# Side-chain variation in a nanobody designed against Anaerococcus Prp

The starting design was a nanobody (VHH) that could not be placed with confidence on its target, the ribosomal processing cysteine protease Prp from Anaerococcus. All structures and binding outcomes described here were computed, and none was tested by experiment.

Target sequence: MINVDLLIKEGRTVGYEIRGHADFAEHGTDIVCSAVTILAYTCINTLDKYVTDVDFIDDGDILKLKTCENSKEVDVVFDYFETGIQTLLGNYSDYVKLNYKET

Starting nanobody sequence: QLQLVESGGGLVQPGGSLRLSCAASGFPFFFMWMAWVRQPHGKGLEYIATISADGRKIWYSDSVKGRFTISRDNAKNTLYLQMNSLKPEDTAMYYCARLYKQNKEFGVSYKGQGTQVTVSS

Here is the predicted structure of the unmutated complex.
Amino acid sequence: MINVDLLIKEGRTVGYEIRGHADFAEHGTDIVCSAVTILAYTCINTLDKYVTDVDFIDDGDILKLKTCENSKEVDVVFDYFETGIQTLLGNYSDYVKLNYKET
Amino acid sequence: QLQLVESGGGLVQPGGSLRLSCAASGFPFFFMWMAWVRQPHGKGLEYIATISADGRKIWYSDSVKGRFTISRDNAKNTLYLQMNSLKPEDTAMYYCARLYKQNKEFGVSYKGQGTQVTVSS
Repeated sequence: MINVDLLIKEGRTVGYEIRGHADFAEHGTDIVCSAVTILAYTCINTLDKYVTDVDFIDDGDILKLKTCENSKEVDVVFDYFETGIQTLLGNYSDYVKLNYKET
Repeated sequence: QLQLVESGGGLVQPGGSLRLSCAASGFPFFFMWMAWVRQPHGKGLEYIATISADGRKIWYSDSVKGRFTISRDNAKNTLYLQMNSLKPEDTAMYYCARLYKQNKEFGVSYKGQGTQVTVSS
């Protein structure tokens, strides 16, 4: 089970924390893990183009992203990430969970 | 299985050049911010160059700026360090490293086993 926590502050997404892994037999694990990975790292690297201060950590157990900056561009990038996870939930809800965590 | 394998080290005279390579496997290299770090014998690690995932953001320490060039080839999962105008003080074990960033500072999340660079006459 991959757990995706979107971090919300005053109605805006300010980051996420991703924990766990999908326990597919063989080939299924590659699809879900790969999809979450590309969404998360594309979000990090795209935000880096629009903000001066992006914190990201990947220690093998947790992938975290947080920024204190906000703008329309930041909101759109996080909306893209959330939409990507929601798209996965349409077919892979047994392996991915999306939560919202007020901060 | 995550691996970073450095190569291209060796013995070189002052003023010479070397090109280091780092072959990455077992993780999505093209998403990762990478670095070269070095450790002179009996001393701590020194960050010498960093590069963002797409290669657009690059930093060099003052000790190597203008002499060393970091680059990456994401299609080949390879990180490079071109070292020119080498000096005896560049003698160290050189490591390829995967980065994280926290509070505007880089940290190493994983590094390879290293390749030795020795600069002496």

Residues are numbered sequentially along each chain, without an antibody numbering scheme. Each trial was made from, and compared with, the best design up to that point, termed the parent sequence.

## Trial 1. M32V and S109H

M32V in the first binding loop (CDR1) and S109H in the third (CDR3) made the nanobody bind worse in the prediction. A flexible side chain became branched and a small one became a ring, but neither design had a reliable pose from which to explain the decline.

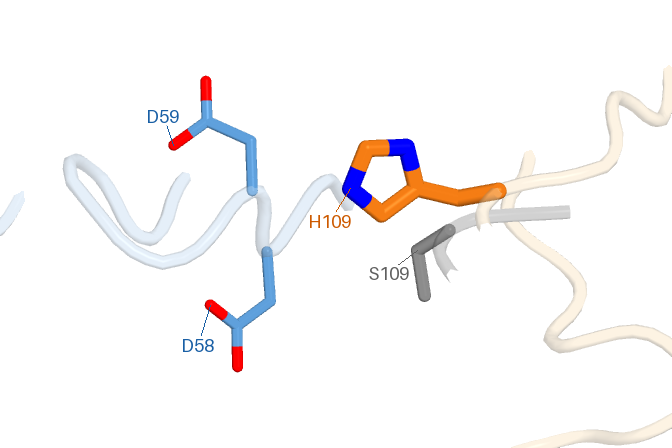
Binder mutation S109H with target Asp58 and Asp59, showing the old side chain in gray, the new in orange and target residues in blue. Here and below, any dashes link polar atoms that lie close in one sampled model; a bond that most other predictions lack is treated as absent in the text.

## Trial 2. W33H

When W33H was applied in CDR1, binding was expected to remain much the same. Histidine offered a smaller, more polar ring than tryptophan, but placement stayed uncertain and the mutation was not kept.

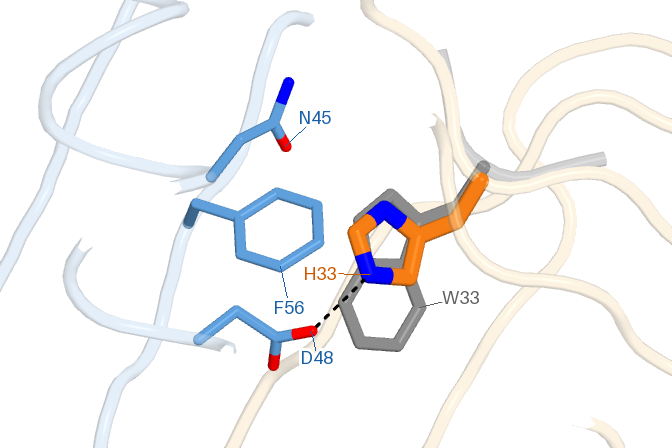
W33H with target Asn45, Asp48 and Phe56.

## Trial 3. F31Y and Y100V

The binder was changed by F31Y and Y100V, with essentially no net effect on predicted binding. Adding a hydroxyl in CDR1 while removing a ring from CDR3 left the pose unresolved, and the parent sequence stood.

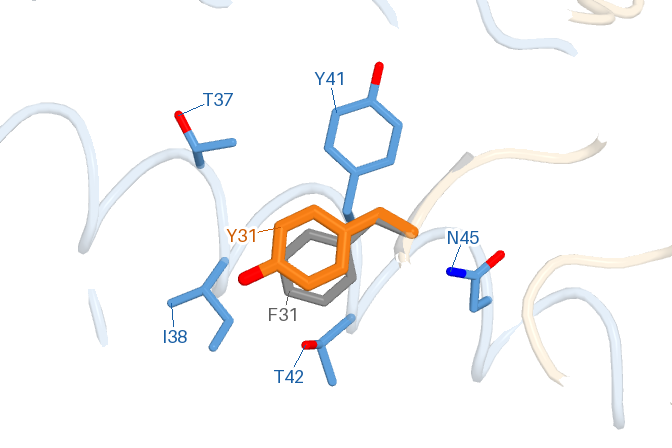
F31Y with target Ile38, Tyr41 and Asn45.

## Trial 4. Y100F

Y100F left the nanobody binding about as before in the model. It removed the hydroxyl while preserving the CDR3 ring, but without a dependable pose this was weak evidence that the hydroxyl was dispensable.

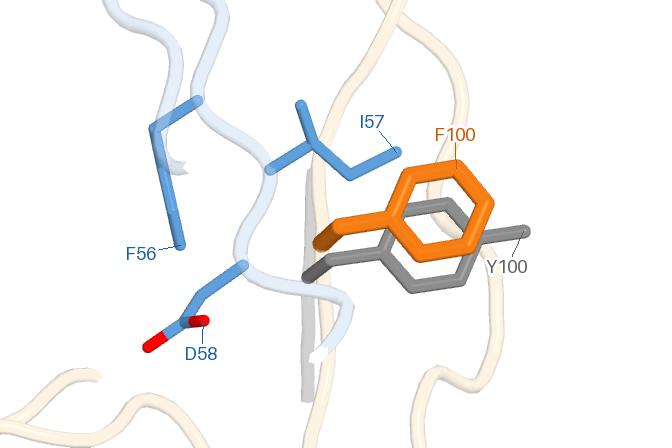
Y100F with target Phe56, Ile57 and Asp58.

## Trial 5. F31R and Q102L

With F31R and Q102L applied, binding was predicted to weaken. CDR1 exchanged an aromatic ring for a positive charge, and CDR3 an amide for a hydrocarbon. No trustworthy contacts were available to explain the result, and both mutations were dropped.

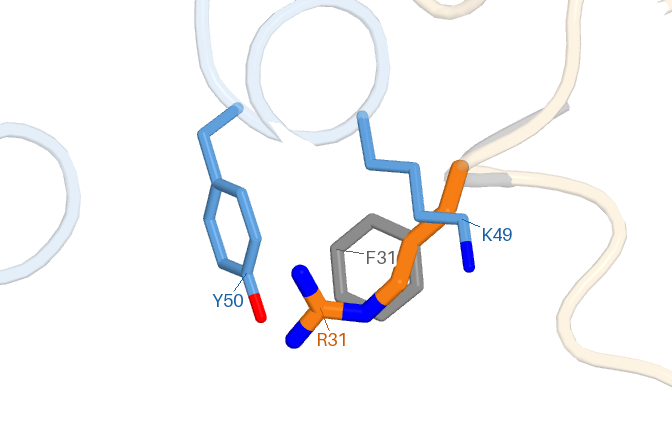
F31R with target Lys49 and Tyr50, the old binder laid onto the new pose.

## Trial 6. R56T and Y100F

R56T in the second loop (CDR2) was combined with Y100F, and no appreciable change in computed binding followed. Removing a positive charge along with the hydroxyl did not settle the nanobody's orientation.

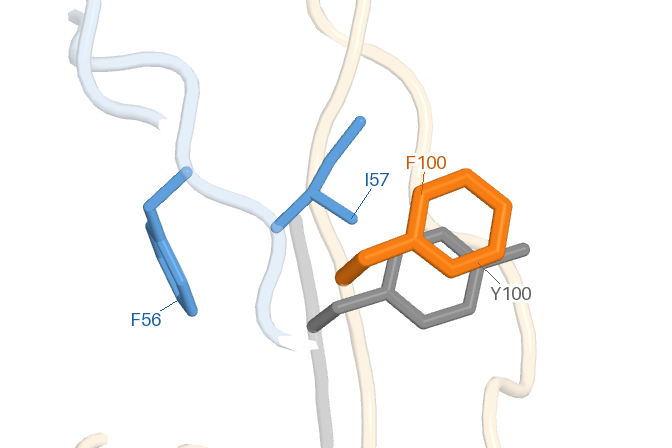
Y100F with target Phe56 and Ile57.

## Trial 7. N103R and K104G

N103R and K104G made little difference to predicted binding. They shifted a positive charge along CDR3 and introduced a flexible glycine, but the pose remained doubtful and neither was retained.

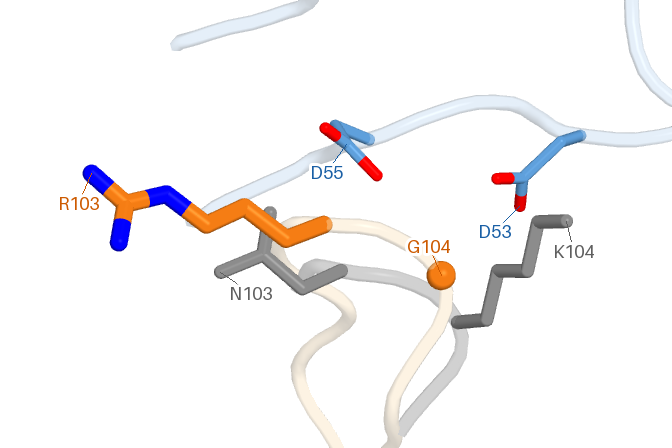
N103R and K104G with target Asp53 and Asp55.

## Trial 8. R98L and N103I

When R98L and N103I were applied, the modelled interaction weakened. Both replaced polar CDR3 side chains with hydrophobic ones, although uncertain placement prevented a structural explanation. The starting design remained the parent sequence.

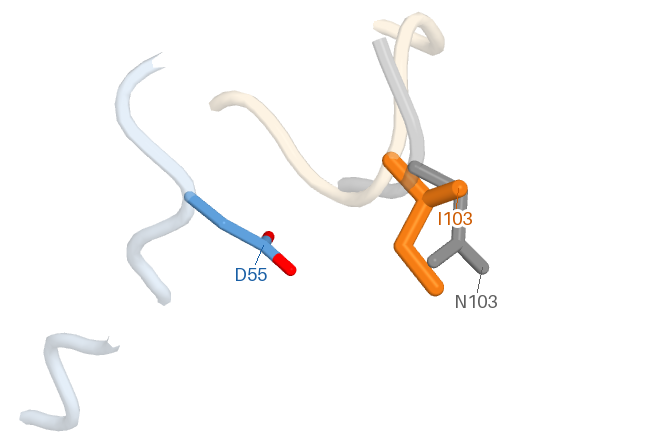
N103I with target Asp55.

## Trial 9. P28I and Q102Y

The binder was changed by P28I in CDR1 and Q102Y in CDR3, and predicted binding improved. The nanobody could now be placed with confidence. Its Ile28 rested against target His27 and formed a main-chain hydrogen bond with the backbone of target Ala25. Binder Tyr102 lay across the target's strand residues Asp55, Phe56, Ile57, Lys64 and Lys66.

A broad tyrosine ring suits such a sheet surface, while replacing proline frees a backbone amide for hydrogen bonding. Either could have helped, and the trial did not separate them. Both entered the parent sequence.

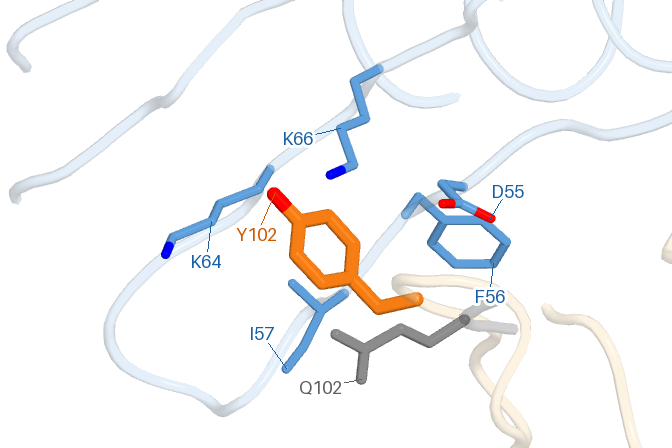
Q102Y with target Asp55, Phe56, Ile57, Lys64 and Lys66.

## Trial 10. F31G

F31G made the nanobody a poorer predicted binder. Its Phe31 had lain against Thr37, Ile38 and Tyr41 of a target helix, with its backbone hydrogen-bonded to target Asn45. With glycine, the pose became uncertain again. Loss of hydrophobic packing, perhaps with added loop flexibility, was the likely cause, and the mutation was discarded.

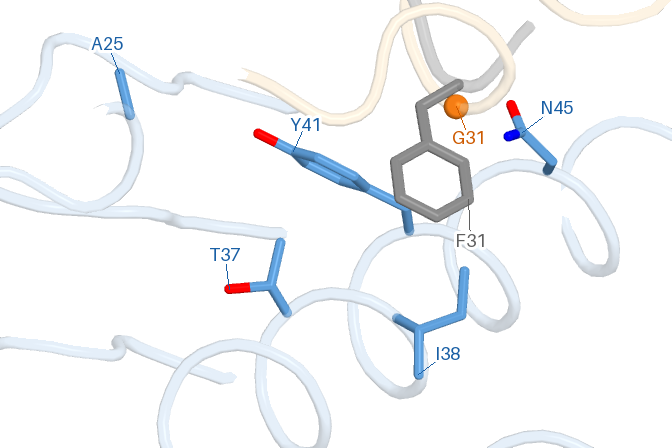
F31G with target Thr37, Ile38, Tyr41 and Asn45.

## Trial 11. N103T

With N103T applied, binding was expected to persist largely unchanged. Binder Asn103 had hydrogen-bonded to target Lys66 and, through its backbone, to target Asp55. Threonine kept only the backbone bond, suggesting that the link to Lys66 contributed little. The parent sequence was retained.

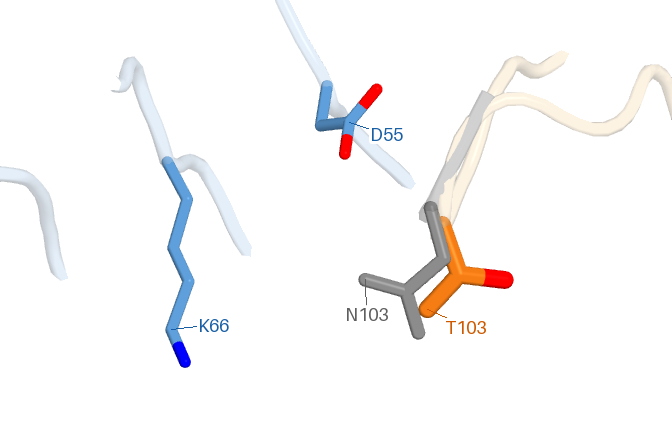
N103T with target Asp55 and Lys66.

## Trial 12. F30S and N103E

F30S and N103E were introduced together, with no evident net effect on modelled binding. Binder residue 30 only grazed target Asn45, whether phenylalanine or serine. Binder Glu103 lost the bond to target Lys66 but preserved the backbone bond to Asp55, again implying tolerance of different side chains. Neither mutation was carried forward.

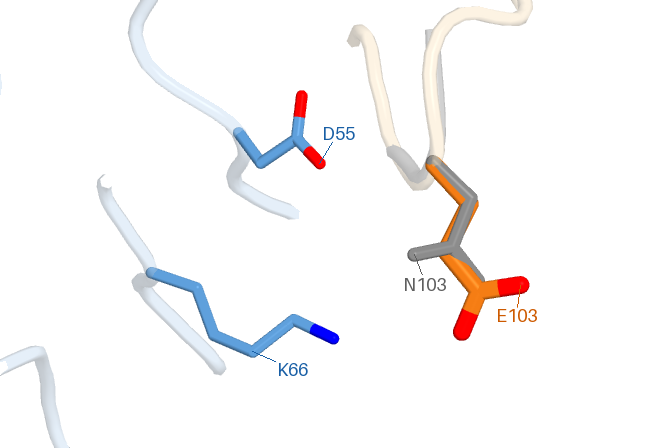
N103E with target Asp55 and Lys66.

## Trial 13. S52N

S52N in CDR2 made the nanobody bind better in the prediction. Binder Ser52 had scarcely reached Asp48 on the target helix, whereas the longer asparagine hydrogen-bonded to it. A close approach between binder Asp54 and the same target aspartate also disappeared. The gain plausibly reflected both the new bond and reduced repulsion between negative charges, and Asn52 joined the parent sequence.

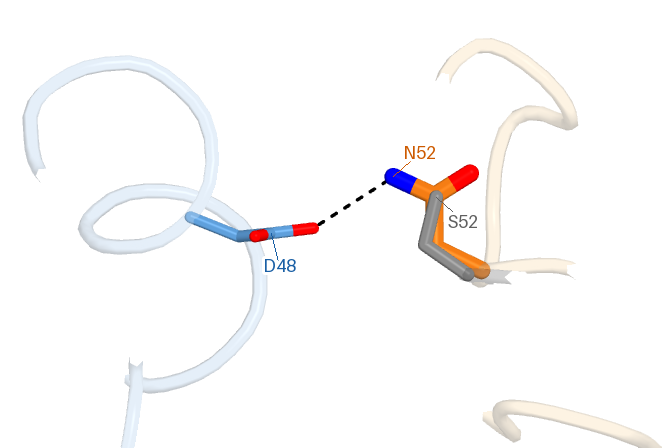
S52N with target Asp48.

## Trial 14. F31L and R56D

When F31L and R56D were applied, binding was predicted to strengthen greatly. Binder Leu31, like phenylalanine before it, packed against target Ile38 and Tyr41 and kept the backbone bond to Asn45. Binder Arg56 had brushed target Lys49, while Asp56 made no persistent contact.

Elsewhere, binder Tyr100 gained packing against target Asp58, and binder Ser109 bonded to that residue's backbone. Binder Trp33 lost its contact with target Val54, and the hydrogen bonds from binder Asn52 to target Asp48 and from binder Lys57 to the backbone of target Val51 disappeared. Leucine may have allowed a better seating, or the charge reversal may have eased repulsion near Lys49. Neither was tested alone, and both were carried forward.

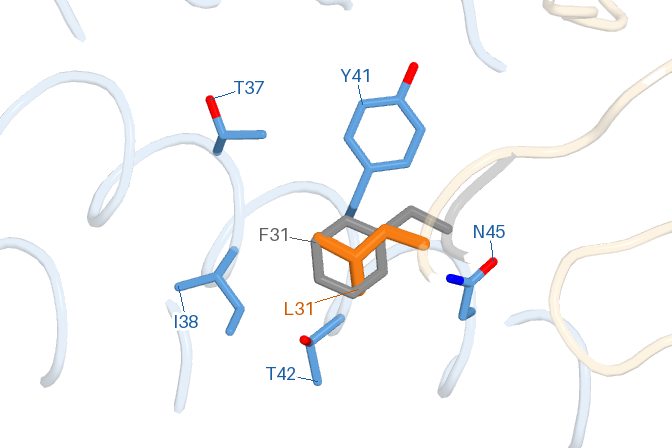
F31L with target Ile38, Tyr41 and Asn45.

## Trial 15. W33Y

The binder was changed by W33Y, and a large impairment of predicted binding followed. Its Trp33 had spanned helix and strand, hydrogen-bonding to target Asn45 and lying against Asp48 and Phe56. Tyrosine retained the packing but bonded to Asp48 instead.

Binder Phe27, Ile28 and Met32 gained contacts with target Ala25, while CDR3 lost the Arg98 salt bridge and Tyr100 packing at target Asp58, along with Tyr102 packing at target Asp55. The larger indole therefore appeared to support an orientation that kept CDR3 seated, and tryptophan was retained.

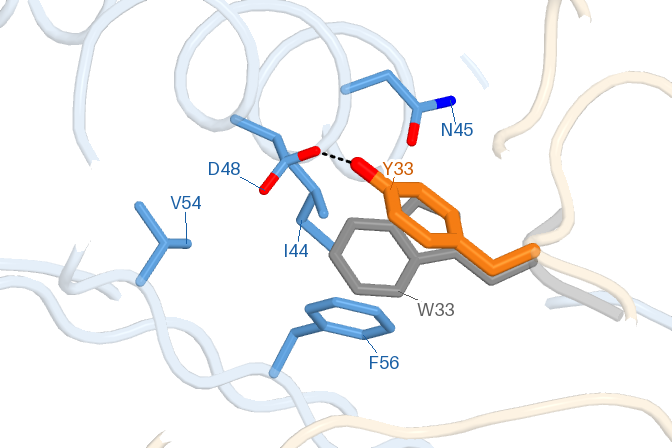
W33Y with target Asn45, Asp48 and Phe56.

## Trial 16. A53S and Y100L

A53S and Y100L made computed binding far worse. In CDR2, Ser53 turned a marginal contact with target Asn45 into a hydrogen bond. In CDR3, Leu100 still met target Phe56 and Ile57 but, unlike tyrosine, did not reach Asp58. Binder Tyr102 also lost contact with Phe56, and binder Ser109 its bond to the Asp58 backbone. Poorer coverage of the strand probably outweighed the added bond, although a cost from Ser53 could not be excluded. The pair was rejected.

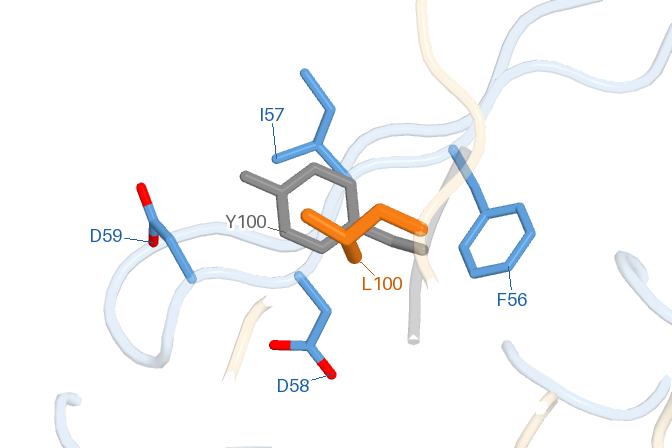
Y100L with target Phe56, Ile57, Asp58 and Asp59.

## Trial 17. Y100R and S109T

With Y100R and S109T applied, the interaction was expected to weaken sharply. Binder Arg100 touched only target Ile57, where tyrosine had also covered Phe56 and Asp58. Binder Thr109 kept the bond to the Asp58 backbone but lost serine's packing there. A new salt bridge between binder Arg98 and target Asp23 did not compensate. Flexible arginine was plausibly a poor substitute for a flat ring, though branched threonine may have contributed, and neither was kept.

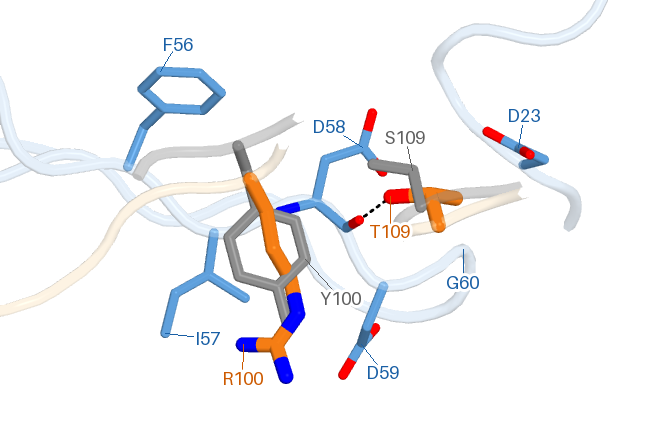
Y100R and S109T with target Asp23, Phe56, Ile57 and Asp58.

## Trial 18. K57N and R98N

The binder received K57N and R98N, and predicted binding declined. Lys57 in CDR2 had packed against target Asp48, formed a salt bridge with it and bonded to its backbone; Asn57 offered only hydrogen bonding. Arg98 in CDR3 had paired with target Asp58, whereas Asn98 found no lasting partner.

Binder Trp33 gained contact with target Ile44 and binder Asn52 regained its bond to target Asp48, but binder Asp56 now lay near that same negative charge. The lost charge pairing was a likely cause, although it could not be apportioned between the mutations. The parent sequence stood.

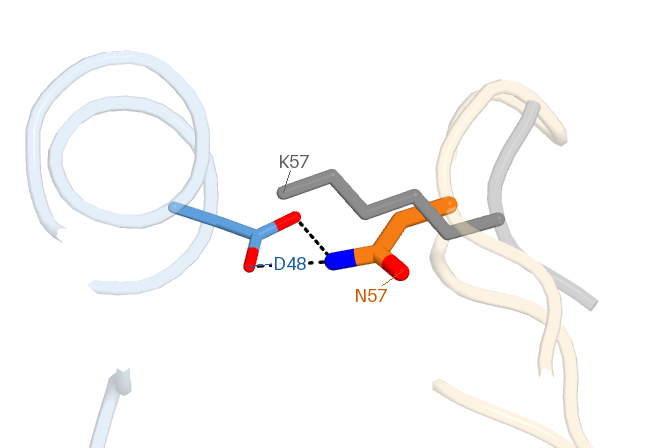
K57N with target Asp48.

## The best design and the preferences of Prp

The best design came from trial 14 and carried P28I, F31L, S52N, R56D and Q102Y. It had a confidently modelled interface and was predicted to bind far better than the starting design.

Final nanobody sequence: QLQLVESGGGLVQPGGSLRLSCAASGFIFFLMWMAWVRQPHGKGLEYIATINADGDKIWYSDSVKGRFTISRDNAKNTLYLQMNSLKPEDTAMYYCARLYKYNKEFGVSYKGQGTQVTVSS

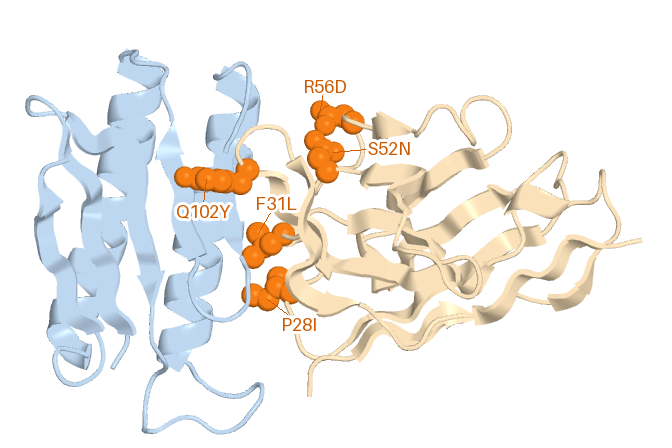
The whole final complex, with the target in pale blue, the binder in pale orange and side chains that differ from the start as orange spheres.

The predictions favored a binder spanning the target helix around Tyr41 and the strand from Asp55 to Asp58. On the helix, they favored a hydrophobic side chain at binder position 31, with Met32 beside it against target Tyr41, and tryptophan at 33 bridging to the strand. Along the strand, they favored aromatic rings at binder positions 100 and 102, accompanied by backbone hydrogen bonds from Lys101 and Asn103 and a small serine at 109. Positive charges at binder positions 57 and 98 complemented target Asp48 and Asp58, respectively. Asparagine at binder position 52 helped when introduced, although its hydrogen bond did not persist in the final complex, and positions 30 and 103 appeared tolerant.

The clearest changes to avoid were glycine at binder position 31 and tyrosine at 33, each tested alone. With the lesser certainty of paired mutations, the predictions also disfavored removing the ring at 100 from the settled interface or neutralizing the basic residues that faced the target's aspartates.